# Shaping a nanobody against an O-methyltransferase dimerisation domain protein

Target sequence: MPSPTTLLEAIRGYRISQCIYIAAKLGIADLLKDGEQHSDALASATNTNKDAIYRLLRALASVGIFAETQPHYFQLTPLAAYLQSDVPNCSIKLIQSVT

Starting nanobody: EVQLVESGGGLVQAGDSLRLSCTASGRTDDIANTAWFRQAPGKEREFVSVIYLLLGPTDYADSVRGRFSISADSAKNTVYLQMNSLKPEDTAVYYCAVAYYDEASKPYNPDGYSHWGQGTQVTVSS

Predicted structure:
């Protein structure tokens, strides 16, 4: 039986999927392979707005894909490896091909 | 507005197991993650484990990886920490903490959490 919590979870999942798609397109997980990075450095490497990239990172950190280790510094989590070479390439290719 | 109650602590011998529970009541909507921290005498509060409730990923401090397991029962608003192969070094007060989605980005730092239980003592004798 659906409930308000179930509907909210579905809506949140859709919004998070869009954020995952953007992060995959920008290659964020690959940029973080060698350790944590400041969000400004990630913005520079992806030619994106600093505030927009920070909000993206915070959204994905809220579901455990990235983690903010100190203000504005982000690192990979075990789940984020799911979006890299440790995951079937078809999952990453599918996300990127939907662009 | 959320209340967190830890339980399951106690005195055990090295090699024993314990299971801690953290039950949330009150405002439980929009909780993004639940984490366990611990504080030994004379030390700062340190990260132990975290579980994210939407997608389910977990993480652990290196000192407990492979021995501790975190899980959630959403029907009971309860998160568990199964602690196996306990060592005297695991002796501490264990705290659970929750972060809501709009503030949940720093899972490993106590400063990333605004809502804490009162703690449960775990003592592991040799």
């Amino acid at each position: 039986m659906p409930s308000p919590t179930t509907l909210l979870e579905a809506i949140r999942g859709y919004r998070i999927s869009q954020c995952i798609y953007i992060a995959a397109k920008l290659g964020i997980a690959d940029l973080l392979k060698d350790g944590e990075q400041h969000s400004d450095a990630l913005a520079s490497a992806t030619n994106t707005n600093k505030d927009a990239i920070y909000r993206l990172l915070r959204a994905l950190a809220s579901v455990g894909i990235f983690a903010e280790t100190q203000p504005h510094y982000f690192q990979l989590t075990p789940l984020a490896a799911y979006l890299q070479s440790d995951v079937p390439n078809c999952s990453i290719k599918l996300i990127q091909s939907v662009t | 507005e959320v209340q967190l109650v830890e339980s399951g602590g106690g005195l055990v011998q090295a090699g024993d197991s314990l299971r801690l529970s953290c039950t949330a009541s009150g405002r439980t909507d929009d909780i993004a993650n639940t984490a366990w921290f611990r504080q030994a005498p004379g030390k700062e509060r340190e990260f132990v484990s975290v579980i994210y409730l939407l997608l389910g990923p977990t993480d652990y401090a290196d000192s407990v990886r492979g021995r501790f397991s975190i899980s959630a029962d959403s029907a009971k608003n309860t998160v568990y920490l199964q602690m196996n192969s306990l060592k005297p070094e695991d002796t501490a007060v264990y705290y659970c903490a929750v972060a809501y989605y709009d503030e949940a980005s720093k899972p490993y730092n106590p400063d990333g959490y605004s809502h804490w239980g009162q703690g449960t003592q775990v003592t592991v004798s040799s």

The target is a plant O-methyltransferase dimerisation domain-containing protein from Okeania, possibly just one domain of it. Numbering runs sequentially along each chain, without an antibody scheme.

The site includes target R12, the stretch from target S62 to E68, and target P78 and L79. Of the nanobody's binding loops, CDR1 supplies D30, which forms a salt bridge with target R12. CDR2 covers hydrophobic target residues V63, I65 and L79, while CDR3 meets target R12, R58, S62, A67 and E68.

Structures and effects on binding are all computed, not measured, reflecting how a structure prediction model judges the interface. Every swap is in the nanobody, and each design is built on and compared with the best design so far.

## Design 1

Q: What does Y101T do in CDR3?

A: It is predicted to destabilize the complex severely. Y101 rests against target R12 and S62, whereas the threonine variant cannot be placed with confidence. The short side chain probably cannot cover the ring's surface. The starting design stays.

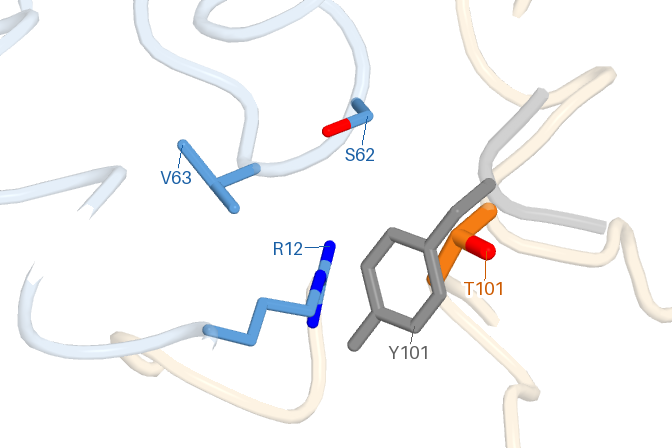
Y101T beside target R12, S62 and V63, with the old side chain gray, the new one orange and target residues blue. Only one of the repeated predictions is pictured each time, with dashes for its possible hydrogen bonds; the text counts only contacts that most of the models share.

## Design 2

Q: How does L54M fare in CDR2?

A: This swap is predicted to be advantageous and is carried forward. Leucine touches only target R12, while methionine also reaches target I16 and V63. Its longer, flexible chain plausibly fills more of this hydrophobic patch.

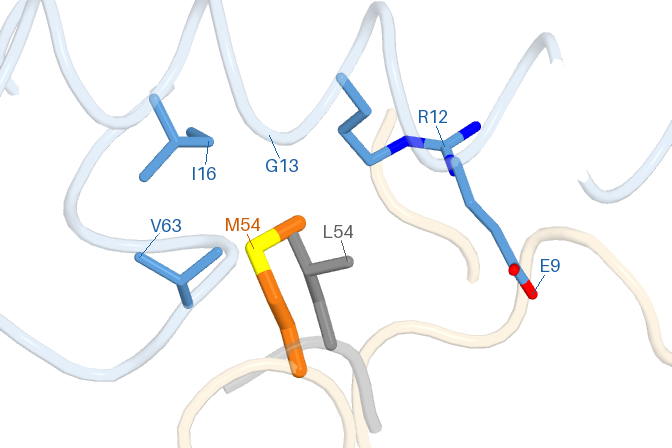
L54M near target R12, I16 and V63.

## Design 3

Q: What follows from M54F/A99R, in CDR2 and CDR3?

A: The pair is predicted to be very damaging. M54 contacts target R12, I16 and V63, and A99 has no steady partner. With two bulkier side chains, no reliable binding geometry emerges, so contacts cannot assign the blame. The L54M design stays.

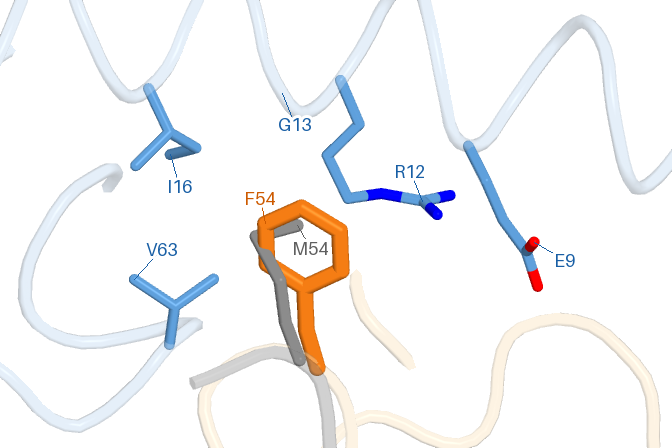
M54F near target R12, G13, I16 and V63.

## Design 4

Q: What about M54F/P57G/K106F, across the same loops?

A: Together they are predicted to stabilize the complex, and all three are kept. F54 lies against target R12, G13 and V63, where glycine may leave room for a flat ring. G57 gives up most of proline's contact with target L79. K106 meets only target E68, but F106 spreads across target E68, T69, Q70 and P71. This broader coverage may outweigh nanobody Y52 and A104 losing target S62, though no swap is isolated.

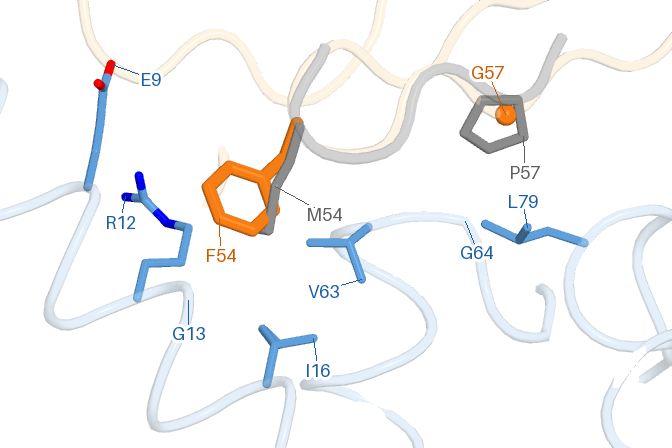
M54F/P57G with target R12, G13, V63 and L79.

## Design 5

Q: How does the complex respond to G57P/F106Y?

A: The swaps are predicted to destabilize it and are dropped. P57 regains target L79, and Y106 keeps phenylalanine's partners. However, nanobody L55 loses target L79 and nanobody Y108 loses target A67. Either the rigid proline or the added hydroxyl could be shifting the loops.

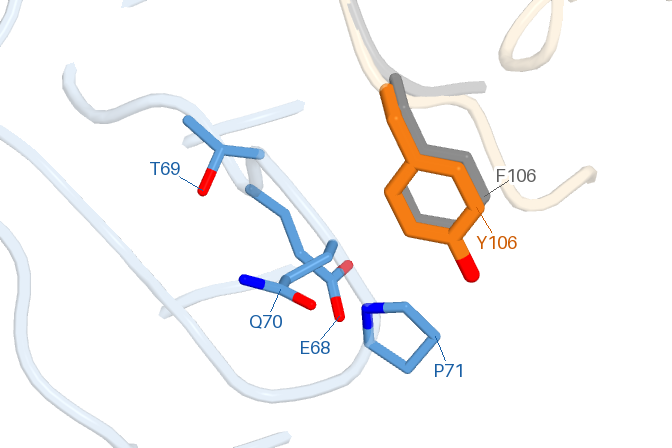
F106Y along target E68, T69, Q70 and P71.

## Design 6

Q: What is the effect of L55W/T58R/F106R, in CDR2 and CDR3?

A: The set is predicted to be damaging and is not kept. W55 hydrogen-bonds to the backbone of target V63 and retains target L79, but loses leucine's packing against target V63 and I65. Nanobody position 58 only grazes the target either way. R106 keeps just target E68, suggesting that a complementary charge may not replace broad ring contact.

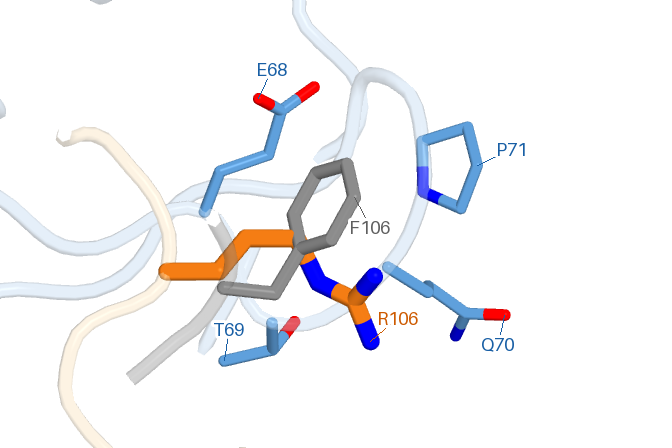
F106R along target E68, T69, Q70 and P71.

## Design 7

Q: What happens with Y101K/F106P in CDR3?

A: This is predicted to destabilize the complex greatly, so both rings stay. The variant has no dependable placement. Lysine would bring positive charge toward target R12, and proline would constrain the loop while removing the aromatic surface along target E68 to P71.

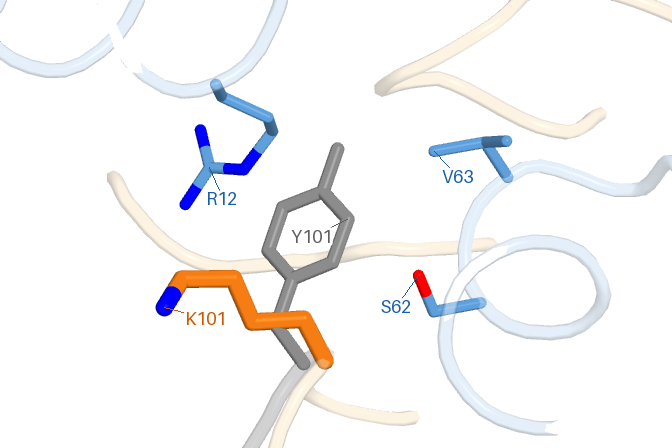
Y101K, laid onto the earlier design's pose, near target R12, S62 and V63.

## Design 8

Q: How does D59Y fare in CDR2?

A: Tyrosine is predicted to be damaging, so D59 remains. Aspartate sits against target P78. Tyrosine keeps that contact, adds target G64 and T77, and hydrogen-bonds to the G64 backbone. These added contacts do not explain the outcome.

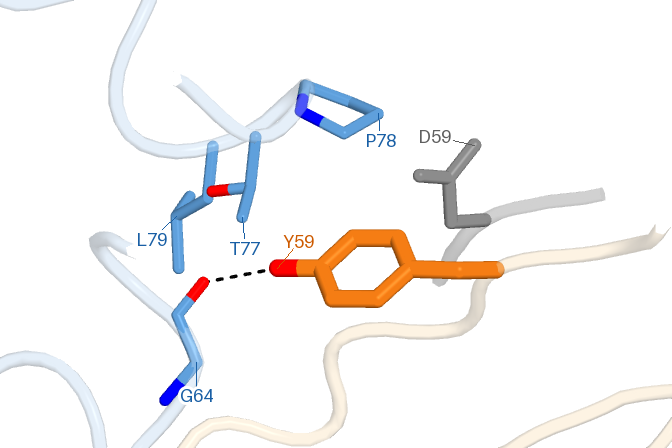
D59Y beside target G64, T77 and P78.

## Design 9

Q: What does Y52S/F54Y/L55V do in CDR2?

A: It is predicted to be severely damaging and is discarded. The original three side chains all meet target V63, each also touching other target residues. The variant cannot be positioned reliably. Shrinking two of them and making the third more polar may undo a shared hydrophobic cluster.

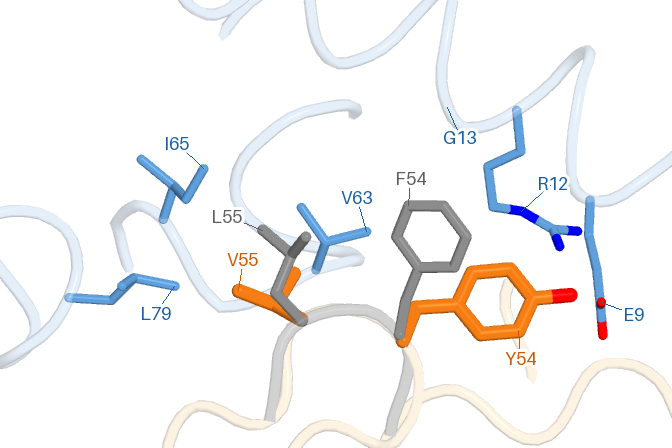
F54Y/L55V, laid onto the earlier design's pose, near target G13, V63, I65 and L79.

## Design 10

Q: And Y52Q/Y101T/P107R, spanning CDR2 and CDR3?

A: These swaps are predicted to destabilize the complex sharply, and none is kept. Beforehand, Y52 covers target V63 and G64, Y101 meets target R12 and S62, and P107 skims target A67 and E68. Afterward, the binding geometry is uncertain. Y101T is a plausible contributor, given design 1.

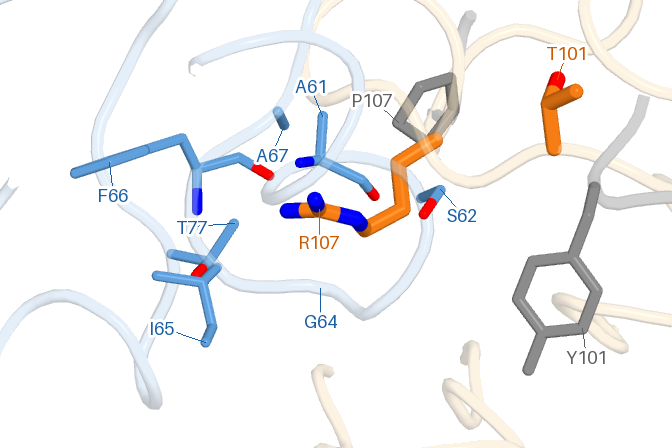
Y101T/P107R, laid onto the earlier design's pose, near target S62, G64 and A67.

## Design 11

Q: What comes of Y101Q/F106H in CDR3?

A: The pair is predicted to be damaging and is set aside. Q101 holds target R12 but loses target S62, while H106 retains only target E68 and Q70. Nanobody D30 also loses its salt bridge to target R12, so the effects reach another loop.

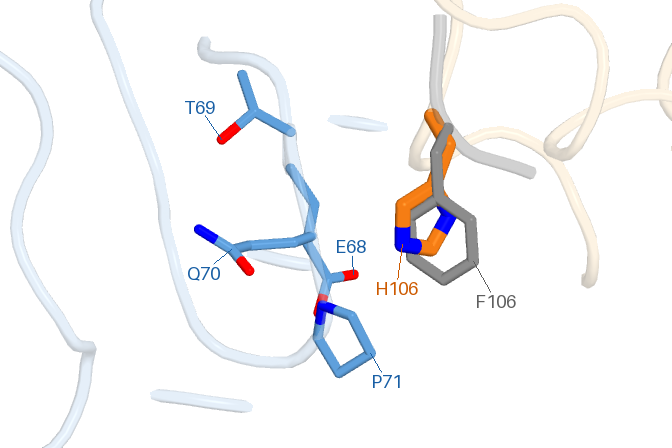
F106H along target E68, T69, Q70 and P71.

## Design 12

Q: How does F54Y/L55I/D59N turn out in CDR2?

A: Although chemically conservative, it is predicted to be highly damaging and is dropped. I55 and N59 keep their predecessors' partners. Y54 gains hydrogen bonds to the backbone of target E9 and G13 but loses target R12. Burying a hydroxyl may cost more than those bonds return, though the other swaps could contribute.

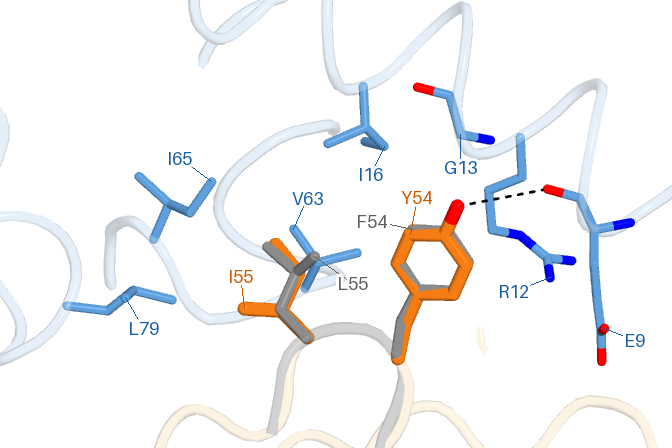
F54Y/L55I with target E9, R12, G13, V63 and L79.

## Design 13

Q: What does Y52Q do alone?

A: It is predicted to destabilize the complex strongly, so Y52 stays. Glutamine keeps target G64 and hydrogen-bonds to the backbone of target A61, but leaves target V63. Contacts gained elsewhere do not compensate, suggesting that the ring's cover over this hydrophobic spot matters.

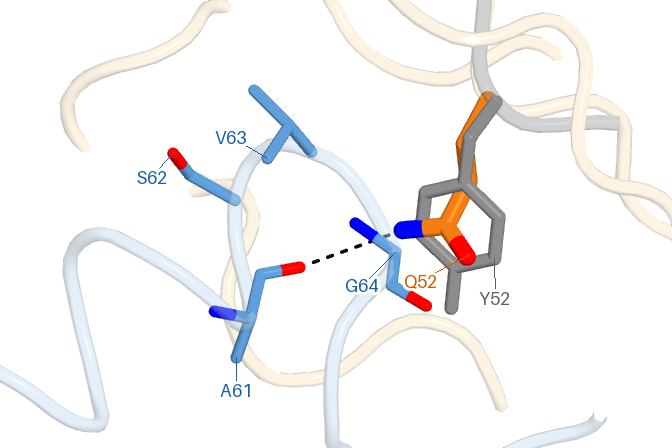
Y52Q beside target A61, S62, V63 and G64.

## Design 14

Q: How does Y101L fare in CDR3?

A: Leucine is predicted to be damaging and is not adopted. It retains target R12 but loses target S62, and nanobody D30 loses its salt bridge, as in design 11. Tyrosine may help hold the target arginine in position for that bridge.

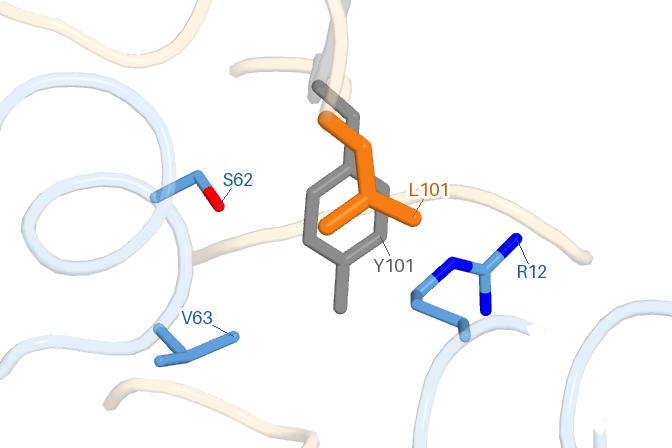
Y101L beside target R12, S62 and V63.

## Design 15

Q: What follows from T34M/A99R, in CDR1 and CDR3?

A: The pair is predicted to stabilize the complex and becomes the best design so far. Position 34 has no steady target contact before or after. Unlike alanine, R99 reaches the backbone of target S62 with a hydrogen bond, while nanobody Y101 loses target S62 and nanobody F106 loses target T69. The new bond may help, but design 3 also contains F54 and R99, so their effect apparently depends on other positions, perhaps including M34.

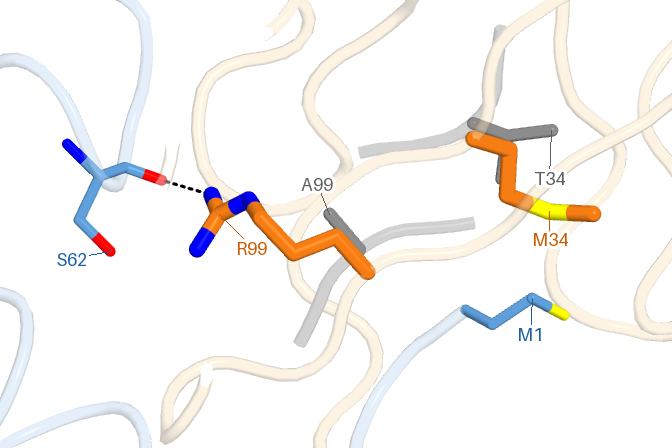
T34M/A99R with target M1 and S62.

## Design 16

Q: What is the effect of T58I in CDR2?

A: It is predicted to be tolerated, with essentially no change, and T58 stays. Both side chains merely brush target P78, so their polarity probably matters little at this edge.

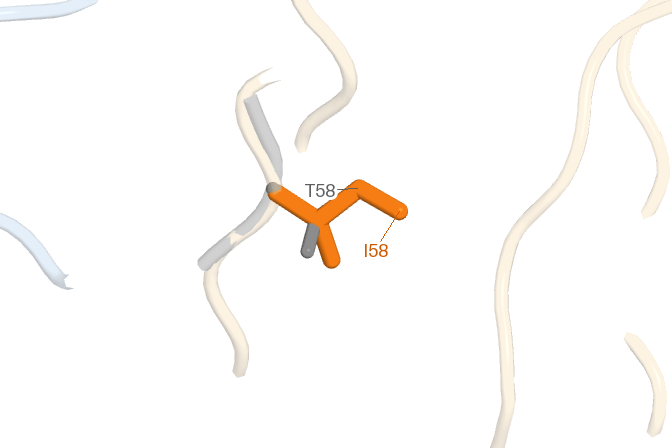
T58I, with no target residue close enough to draw.

## Design 17

Q: What happens with Y101M/S105K in CDR3?

A: The combination is predicted to be very damaging and is discarded. Methionine only skims target R12, where tyrosine packs. S105 lightly touches target A61 and E68, whereas lysine presses against target E68 and R58, bringing two positive charges together. Lost packing and repulsion may both contribute.

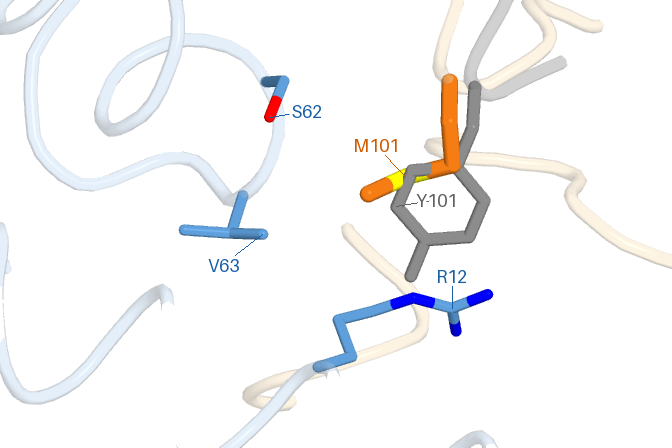
Y101M beside target R12, S62 and V63.

## Design 18

Q: How does D29K/S105I fare, in CDR1 and CDR3?

A: It is predicted to destabilize the complex and is not kept. D29 has no steady partner, and K29 just grazes target L8. I105 replaces serine's light touch with packing against target R58, A61 and S62. The contacts leave this result unexplained.

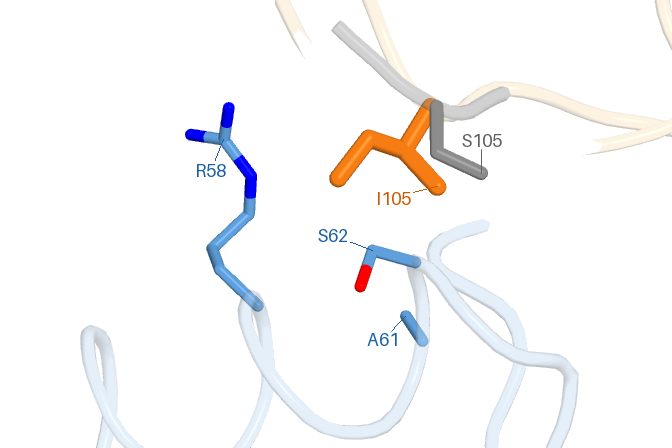
S105I beside target R58, A61 and S62.

## The final design and what the target wants

Design 15 is the overall best. It carries T34M/L54F/P57G/A99R/K106F and is predicted to stabilize the complex greatly relative to the start.

Final nanobody: EVQLVESGGGLVQAGDSLRLSCTASGRTDDIANMAWFRQAPGKEREFVSVIYLFLGGTDYADSVRGRFSISADSAKNTVYLQMNSLKPEDTAVYYCAVRYYDEASFPYNPDGYSHWGQGTQVTVSS

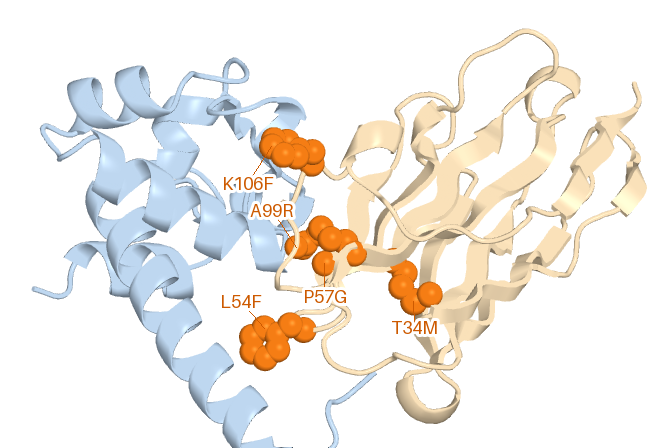
The whole final complex, with the target pale blue, the nanobody pale orange and side chains that differ from the start as orange spheres.

The predictions favor a hydrophobic CDR2 cluster around target V63: aromatic Y52, F54 reaching target G13 and I16, and L55 against target I65 and L79. Nearby, they prefer nanobody D59 to tyrosine at target P78. At target R12, they favor an acidic D30 together with the Y101 ring. In CDR3, they also favor F106 along target E68 to P71 and R99 bonding to the target S62 backbone, with Y108 resting on target A67 and T69. Support for F54, G57, F106, M34 and R99 comes only from combinations.

The predictions argue against replacing nanobody Y52 or Y101 and, less directly, against a hydroxyl at position 54 or positive charge beside target R58. They favor preserving the existing ring packing over simply adding contacts or hydrogen bonds.